Designing a minibinder against a Chitinophaga AhpC/TSA family protein

This site on an AhpC/TSA family protein from Chitinophaga mixes greasy side chains, exposed loop backbone and charges of both signs. A binder has to cover the nonpolar surface while supplying partners for the polar groups it takes out of water. Every structure here, and every gain, loss or tie, comes from computation rather than measurement.

The target sequence is: MLTKLVVYTALLNALLLPATAQQVALATVDQLEARFAGGGDTTYIVNFWATWCSPCVAELPHFEKFGEAHRGEPVKVLLVSVDARSRLRSKVVPFVKKEQLHSEVLLLNETDQQVYIDRVSPDWSGSLPATLFVNTGKQLRRLQEKEFTYDQLVTTYRSLK

The starting binder, 72 residues long, is: QPPAQYRLYYFYQRLRRNRRRGGGRRAARRLYRFFMRLFRRNGINTRWIDDFDEDDEDVLEWMYRYYLRFQR

Predicted complex (target, then binder):
């Protein structure tokens, strides 16, 4: 009797806790590049954004819709914040929760903006938003400095296949 | 080329230092307005920073580093 009650209480608590499963991991450019290299024929759609960037925020729902609509395809949306690392708890985590972002969210763990912007793409001006399309299996790497609609994301993705 | 970049560096560091000493809102606003005028004069799209919170050092640092790249 008591052991079954404790199991039910533990199960109820476990069900209530996972609602906060969206975590923001730190990632260096080296870690991102290693992920791309290990991805085979997966297309990574890497959105660079910041909490203080209004057009970045405005386009995030399109990336969320894209990720949902393309589950099961060899494509992965990564939402990479360029907010300062010190703002992880004060800005980035609360923003992810408020906006209910379900795609994988990363915060860049880099100290030298000049170096990592060039490593992402030598043609990147550093303006936001910017989206990097990477498929190592197809030898594809393309940066676009623009605000995307959903249809533009779909069109771009299909043009890369 | 280096002299202009070094003068901007010292100007930016001076404003950051003043901000930390409690005069920061006025200094931050001056720096923000300086970059906004500079970007717009050079045809740079500024929509991505139009909603700037003047207390946000992260935005000011991104603007500064963006300008350094623009000069290259």
């Amino acid at each position: 009797m008591l052991t079954k009650l404790v199991v039910y209480t533990a199960l109820l608590n476990a069900l209530l806790l996972p609602a906060t499963a969206q975590q923001v991991a730190l990632a260096t450019v080296d870690q991102l590049e290693a992920r791309f290299a290990g991805g085979g024929d997966t297309t990574y759609i890497v959105n660079f954004w910041a909490t203080w960037c209004s057009p970045c925020v405005a386009e995030l729902p399109h990336f969320e819709k894209f990720g949902e609509a393309h589950r099961g395809e060899p494509v992965k949306v990564l939402l990479v914040s360029v907010d300062a690392r010190s703002r992880l708890r004060s800005k980035v985590v609360p923003f992810v929760k408020k906006e209910q972002l379900h795609s994988e969210v990363l915060l860049l763990n880099e100290t030298d903006q000049q170096v990592y912007i060039d490593r992402v793409s030598p043609d990147w001006s550093g303006s936001l938003p910017a989206t990097l399309f990477v498929n190592t299996g197809k030898q594809l790497r393309r940066l676009q400095e623009k605000e995307f609609t959903y249809d533009q994301l779909v069109t771009t993705y299909r043009s890369l296949k | 080329q280096p002299p202009a970049q070094y003068r901007l560096y010292y100007f930016y560091q001076r404003l950051r230092r003043n901000r930390r000493r409690g005069g920061g809102r006025r200094a931050a606003r001056r720096l923000y307005r300086f970059f906004m005028r500079l970007f717009r004069r050079n045809g740079i799209n500024t929509r991505w920073i139009d909603d700037f919170d003047e207390d946000d050092e992260d935005v000011l640092e991104w603007m500064y580093r963006y300008y350094l790249r623009f000069q290259r």

The binder meets the target through its third helix and the loops on either side. Each mutant is built on the running best and compared with it, beginning with the starting design.

Binding by the R69P mutant is predicted to trail the starting design's by far. Binder Arg69, in the third helix, lies against target Gln114 and Ile117, forms a salt bridge with Asp118 and hydrogen-bonds to the backbone of Trp124 and Ser125. Proline offers neither charge nor donors and tends to disrupt helices. No reliable pose emerges.

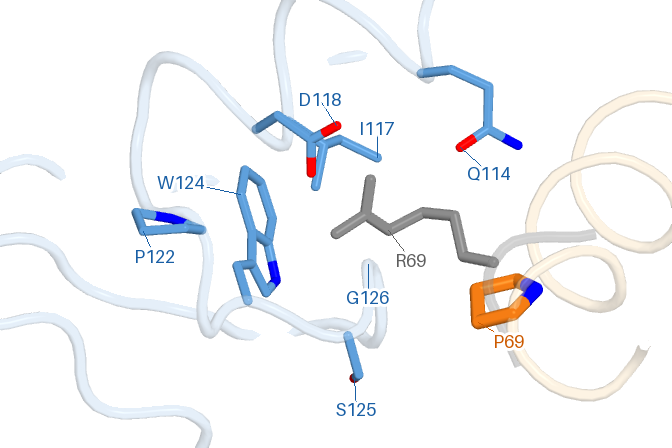
R69P laid onto the earlier pose near target Asp118 and Trp124, with the old side chain gray, the new one orange and target residues blue. In every panel, a dashed line is a polar contact in that particular model; some don't hold up in repeat predictions, and the text doesn't count them.

R69K is worth a look because it sharply impairs predicted binding, again leaving the pose uncertain. Lysine keeps the positive charge, but its single amine probably cannot span target Asp118 and the loop backbone as arginine's broad guanidinium group does.

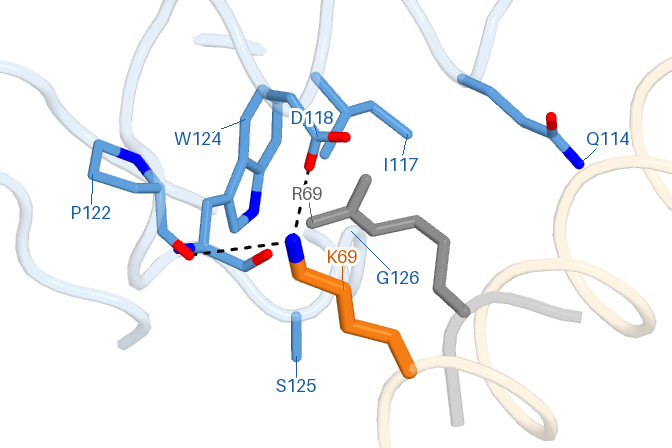
R69K near target Asp118, Trp124 and Ser125.

Here's what Y66D does to this binder: it greatly lowers predicted affinity. Binder Tyr66, in the same helix, rests on target Ser125, Gly126 and Ser127. The mutant has no dependable pose, but a short, charged aspartate is plausibly a poor substitute for a flat ring covering this loop.

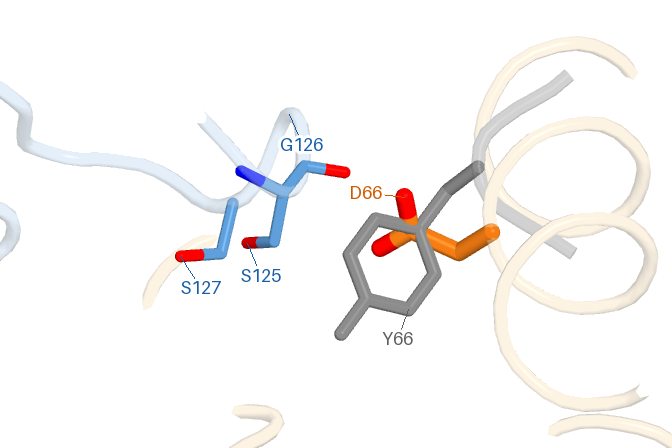
Y66D laid onto the earlier pose beside target Ser125, Gly126 and Ser127.

With W62Q, the modelled binder appears to hold the target much less tightly. Binder Trp62 reaches from the helix into a pocket formed by target Trp52, Val82, Gln113, Tyr116, Ile117 and Leu128, and hydrogen-bonds to the Gly126 backbone. Glutamine can donate a hydrogen bond but likely offers too little nonpolar surface, and its placement is uncertain.

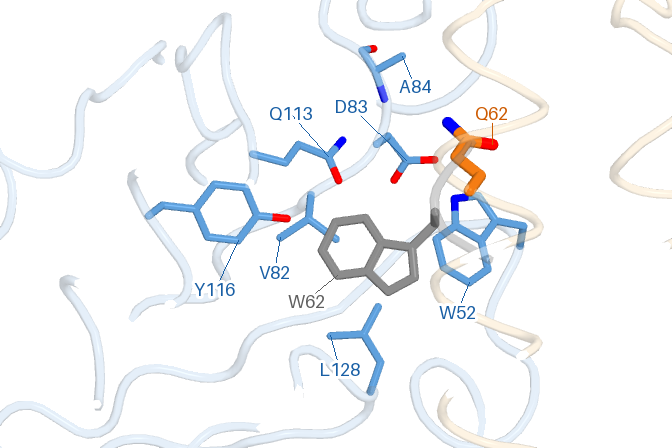
W62Q among target Trp52, Val82, Tyr116 and Leu128.

If L68T is engineered into this binder, the target is expected to find it a looser partner. Binder Leu68 only grazes target Gln114, which hardly explains the loss or the unsettled pose. Threonine may weaken the helix itself. The starting design remains the running best.

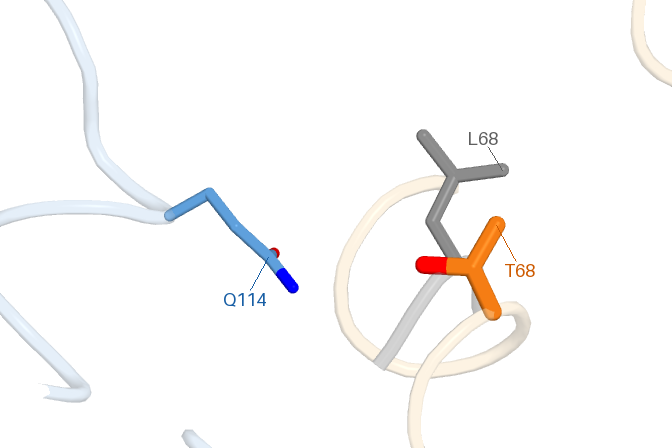
L68T beside target Gln114.

Binding by the W62Y mutant is predicted to surpass that of the running best. Binder Tyr62 keeps the contacts with target Trp52, Val82 and Gln113 and the hydrogen bond to Gly126. It gives up Tyr116, Ile117 and, in this model, Leu128, while binder Asp58 leaves target Ala84. Contact area therefore does not explain the gain; perhaps the smaller ring and its hydroxyl fit more comfortably. W62Y is carried forward.

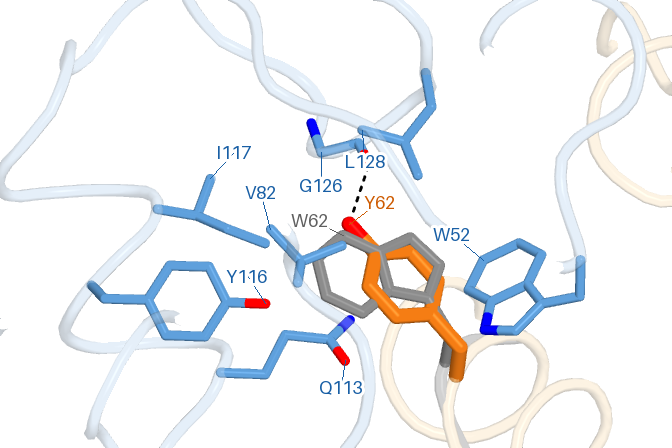
W62Y among target Trp52, Val82, Gln113 and Gly126.

W48M deserves attention because it impairs computed binding. Binder Trp48, in the loop before the helix, touches target Trp52, Ser127 and Leu128. Methionine keeps the last two but loses Trp52, suggesting that the broad aromatic surface matters. A new contact between binder Arg69 and target Ser125 does not make up the difference.

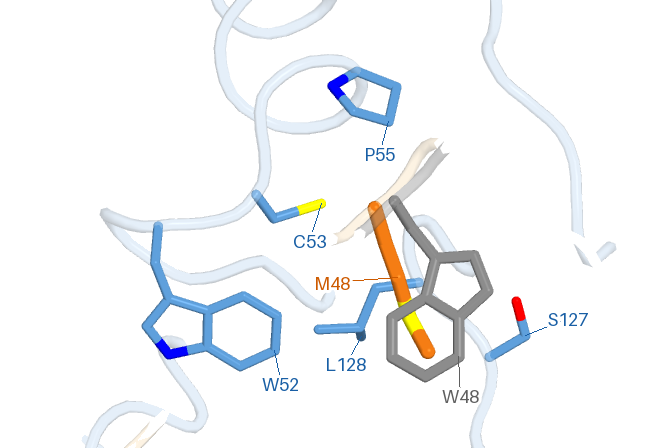
W48M near target Trp52, Ser127 and Leu128.

Here's what R65N does: it raises predicted affinity. Binder Arg65, in the helix, leans on target Gln113 and makes a backbone hydrogen bond with Gln114. Asparagine preserves both and adds another hydrogen bond to Gln114. A compact, neutral amide may suit these glutamines better than a long, charged chain. R65N joins W62Y in the running best.

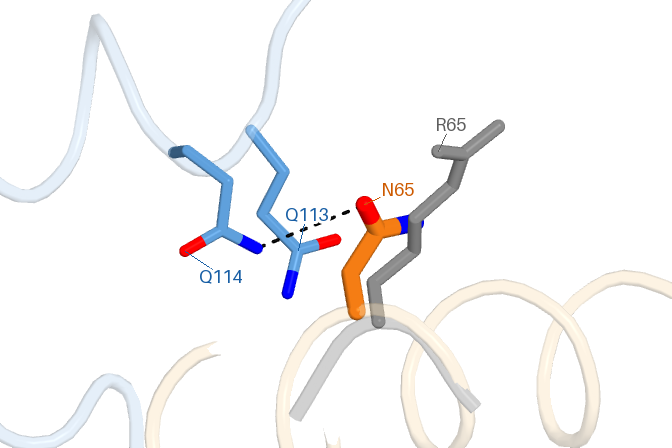
R65N beside target Gln113 and Gln114.

With D58E, the binder appears to bind about as tightly in the prediction. Binder Asp58, early in the helix, forms salt bridges with target Arg87 and Lys91. The longer glutamate keeps Arg87 and gains packing and hydrogen bonds with Trp52 and Ala84, while binder Asp56 also pairs with Arg87. However, Glu58 loses Lys91 and approaches the target's negative Asp83. These effects may cancel, and Asp58 stays.

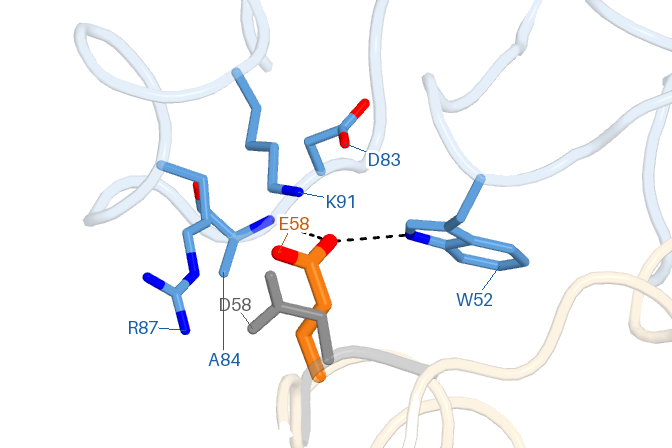
D58E among target Trp52, Asp83, Ala84, Arg87 and Lys91.

If R69T is introduced, the target is predicted to find the binder a looser partner. Threonine hydrogen-bonds to target Gln114 but loses arginine's links to Ile117, Asp118 and the loop backbone, presumably for lack of reach and charge. Binder Asn65 also loses its added bond to Gln114.

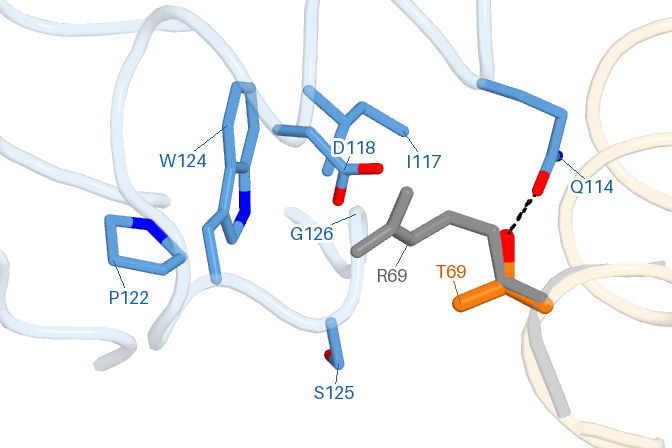
R69T near target Gln114, Ile117 and Asp118.

Computed binding by the D56E mutant trails that of the running best. Binder Asp56, in the loop just before the helix, forms a salt bridge with target Lys91, whereas glutamate finds no lasting partner. Binder Asp55 takes over Lys91 and touches target Trp52, apparently an inadequate replacement. Length seems to matter here as well as charge.

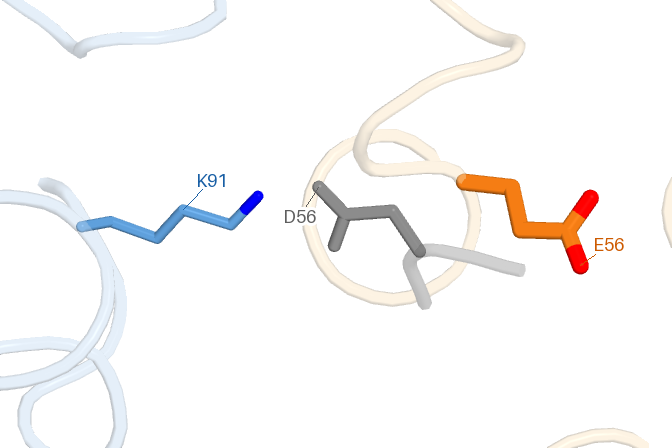
D56E near target Lys91.

Y62I is worth examining because it severely impairs predicted binding. In the running best, binder Tyr62 contacts target Trp52, Val82, Gln113, Gly126 and Leu128, and still hydrogen-bonds to Gly126. Isoleucine yields no trustworthy pose. It is greasy, but has neither the ring nor the donor that this pocket seems to prefer.

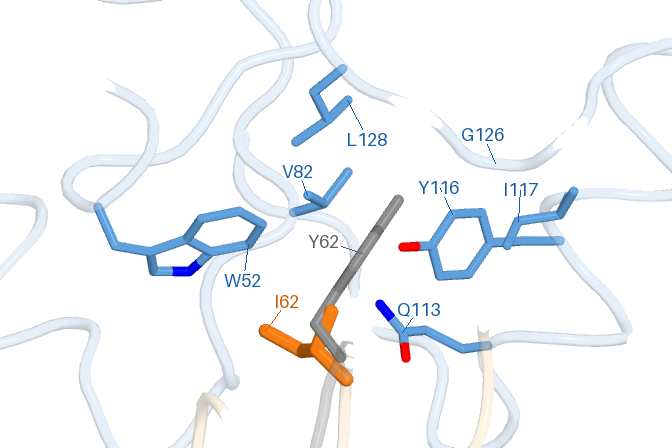
Y62I among target Trp52, Val82, Gly126 and Leu128.

Here's what Y62F does to the binder: it lowers predicted affinity greatly. Removing only the hydroxyl preserves most of the packing but ends the contact and hydrogen bond with target Gly126. Elsewhere, binder Asp51 loses its bond to target Ser54, and binder Asp56 gains a salt bridge with target Arg87. Taken with the other residues tried at 62, this suggests a need for ring and donor together, which tryptophan and tyrosine both provide.

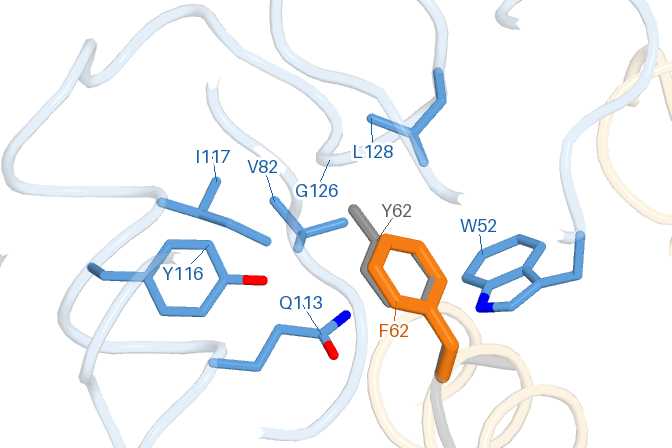
Y62F near target Trp52, Gly126 and Leu128.

With R69F, the modelled binder appears to grip far less tightly. Phenylalanine lies against target Gln114, Ile117 and Asp118 but makes neither the salt bridge nor the backbone hydrogen bonds. Other contacts shift too: binder Tyr62 trades its Gly126 bond for one to target Tyr116, and binder Arg47 leaves target Pro55. Bulk seems unable to replace arginine's polar network.

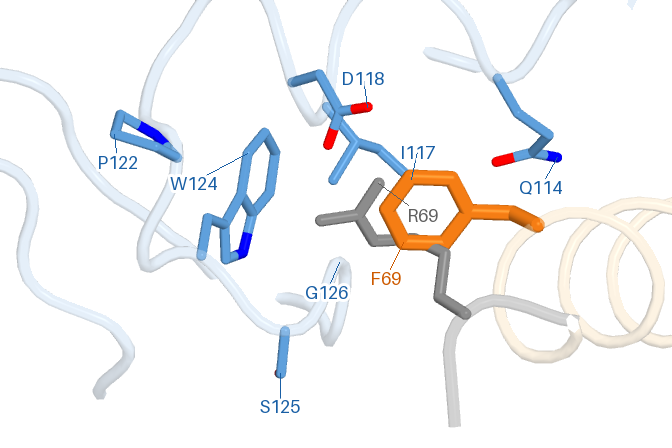
R69F near target Gln114, Ile117, Asp118 and Trp124.

If E57K is engineered in, the target is expected to find the binder an essentially unchanged partner. Binder Glu57, at the start of the helix, only brushes target Arg87, and lysine makes no persistent contact. Charge here seems to matter little, and the mutation is not kept.

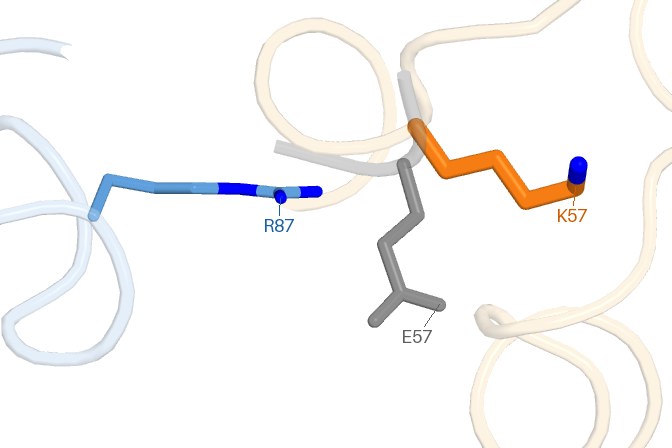
E57K near target Arg87.

Binding by the E57P mutant is predicted to exceed that of the running best. Proline likewise just skims target Arg87, and binder Asp51 loses its hydrogen bond to target Ser54, so the contacts do not explain the gain. Proline is often welcome in a helix's first turn, where it may steady the backbone between binder Asp56 and Asp58. E57P is kept.

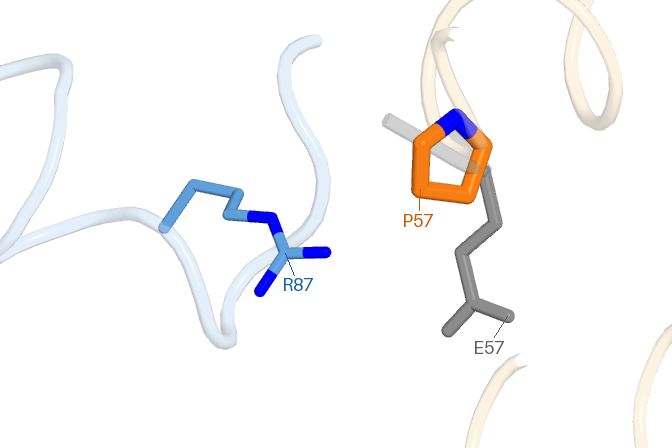
E57P near target Arg87.

The best design overall combines E57P, W62Y and R65N. It is predicted to bind far better than the start, with a confidently modelled interface, although Asn65's added hydrogen bond is absent from this final model.

Its sequence is: QPPAQYRLYYFYQRLRRNRRRGGGRRAARRLYRFFMRLFRRNGINTRWIDDFDEDDPDVLEYMYNYYLRFQR

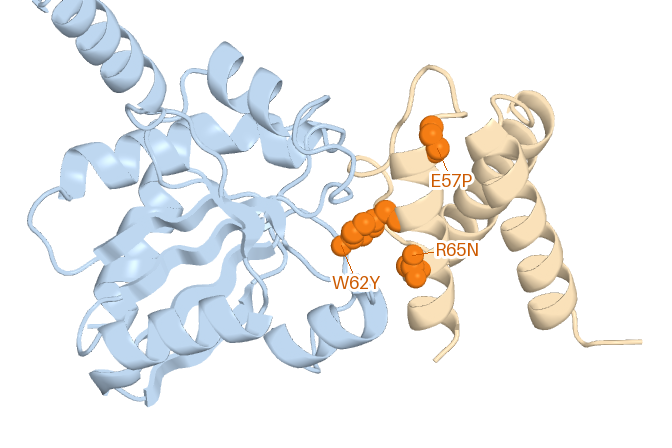
The final complex, with the target pale blue, the binder pale orange and the side chains changed from the start as orange spheres.

For this target, the predictions favor an aromatic donor at binder position 62, tyrosine ahead of tryptophan, packing on target Trp52 and bonding to Gly126. They favor arginine at 69, linking target Asp118 to the Trp124 and Ser125 backbone, with binder Tyr66 and Trp48 covering the neighboring loop. Binder Asp56 suits target Lys91, and either acid at 58 suits target Arg87. Binder Arg47 and Arg72 pair with target Glu147 and Asp118, though neither is tested. Around these anchors, the models prefer asparagine at 65, proline at 57 and leucine over threonine at 68. They argue against losing the ring or donor at 62, removing the rings at 48 and 66, lengthening Asp56, or replacing Arg69, even with lysine.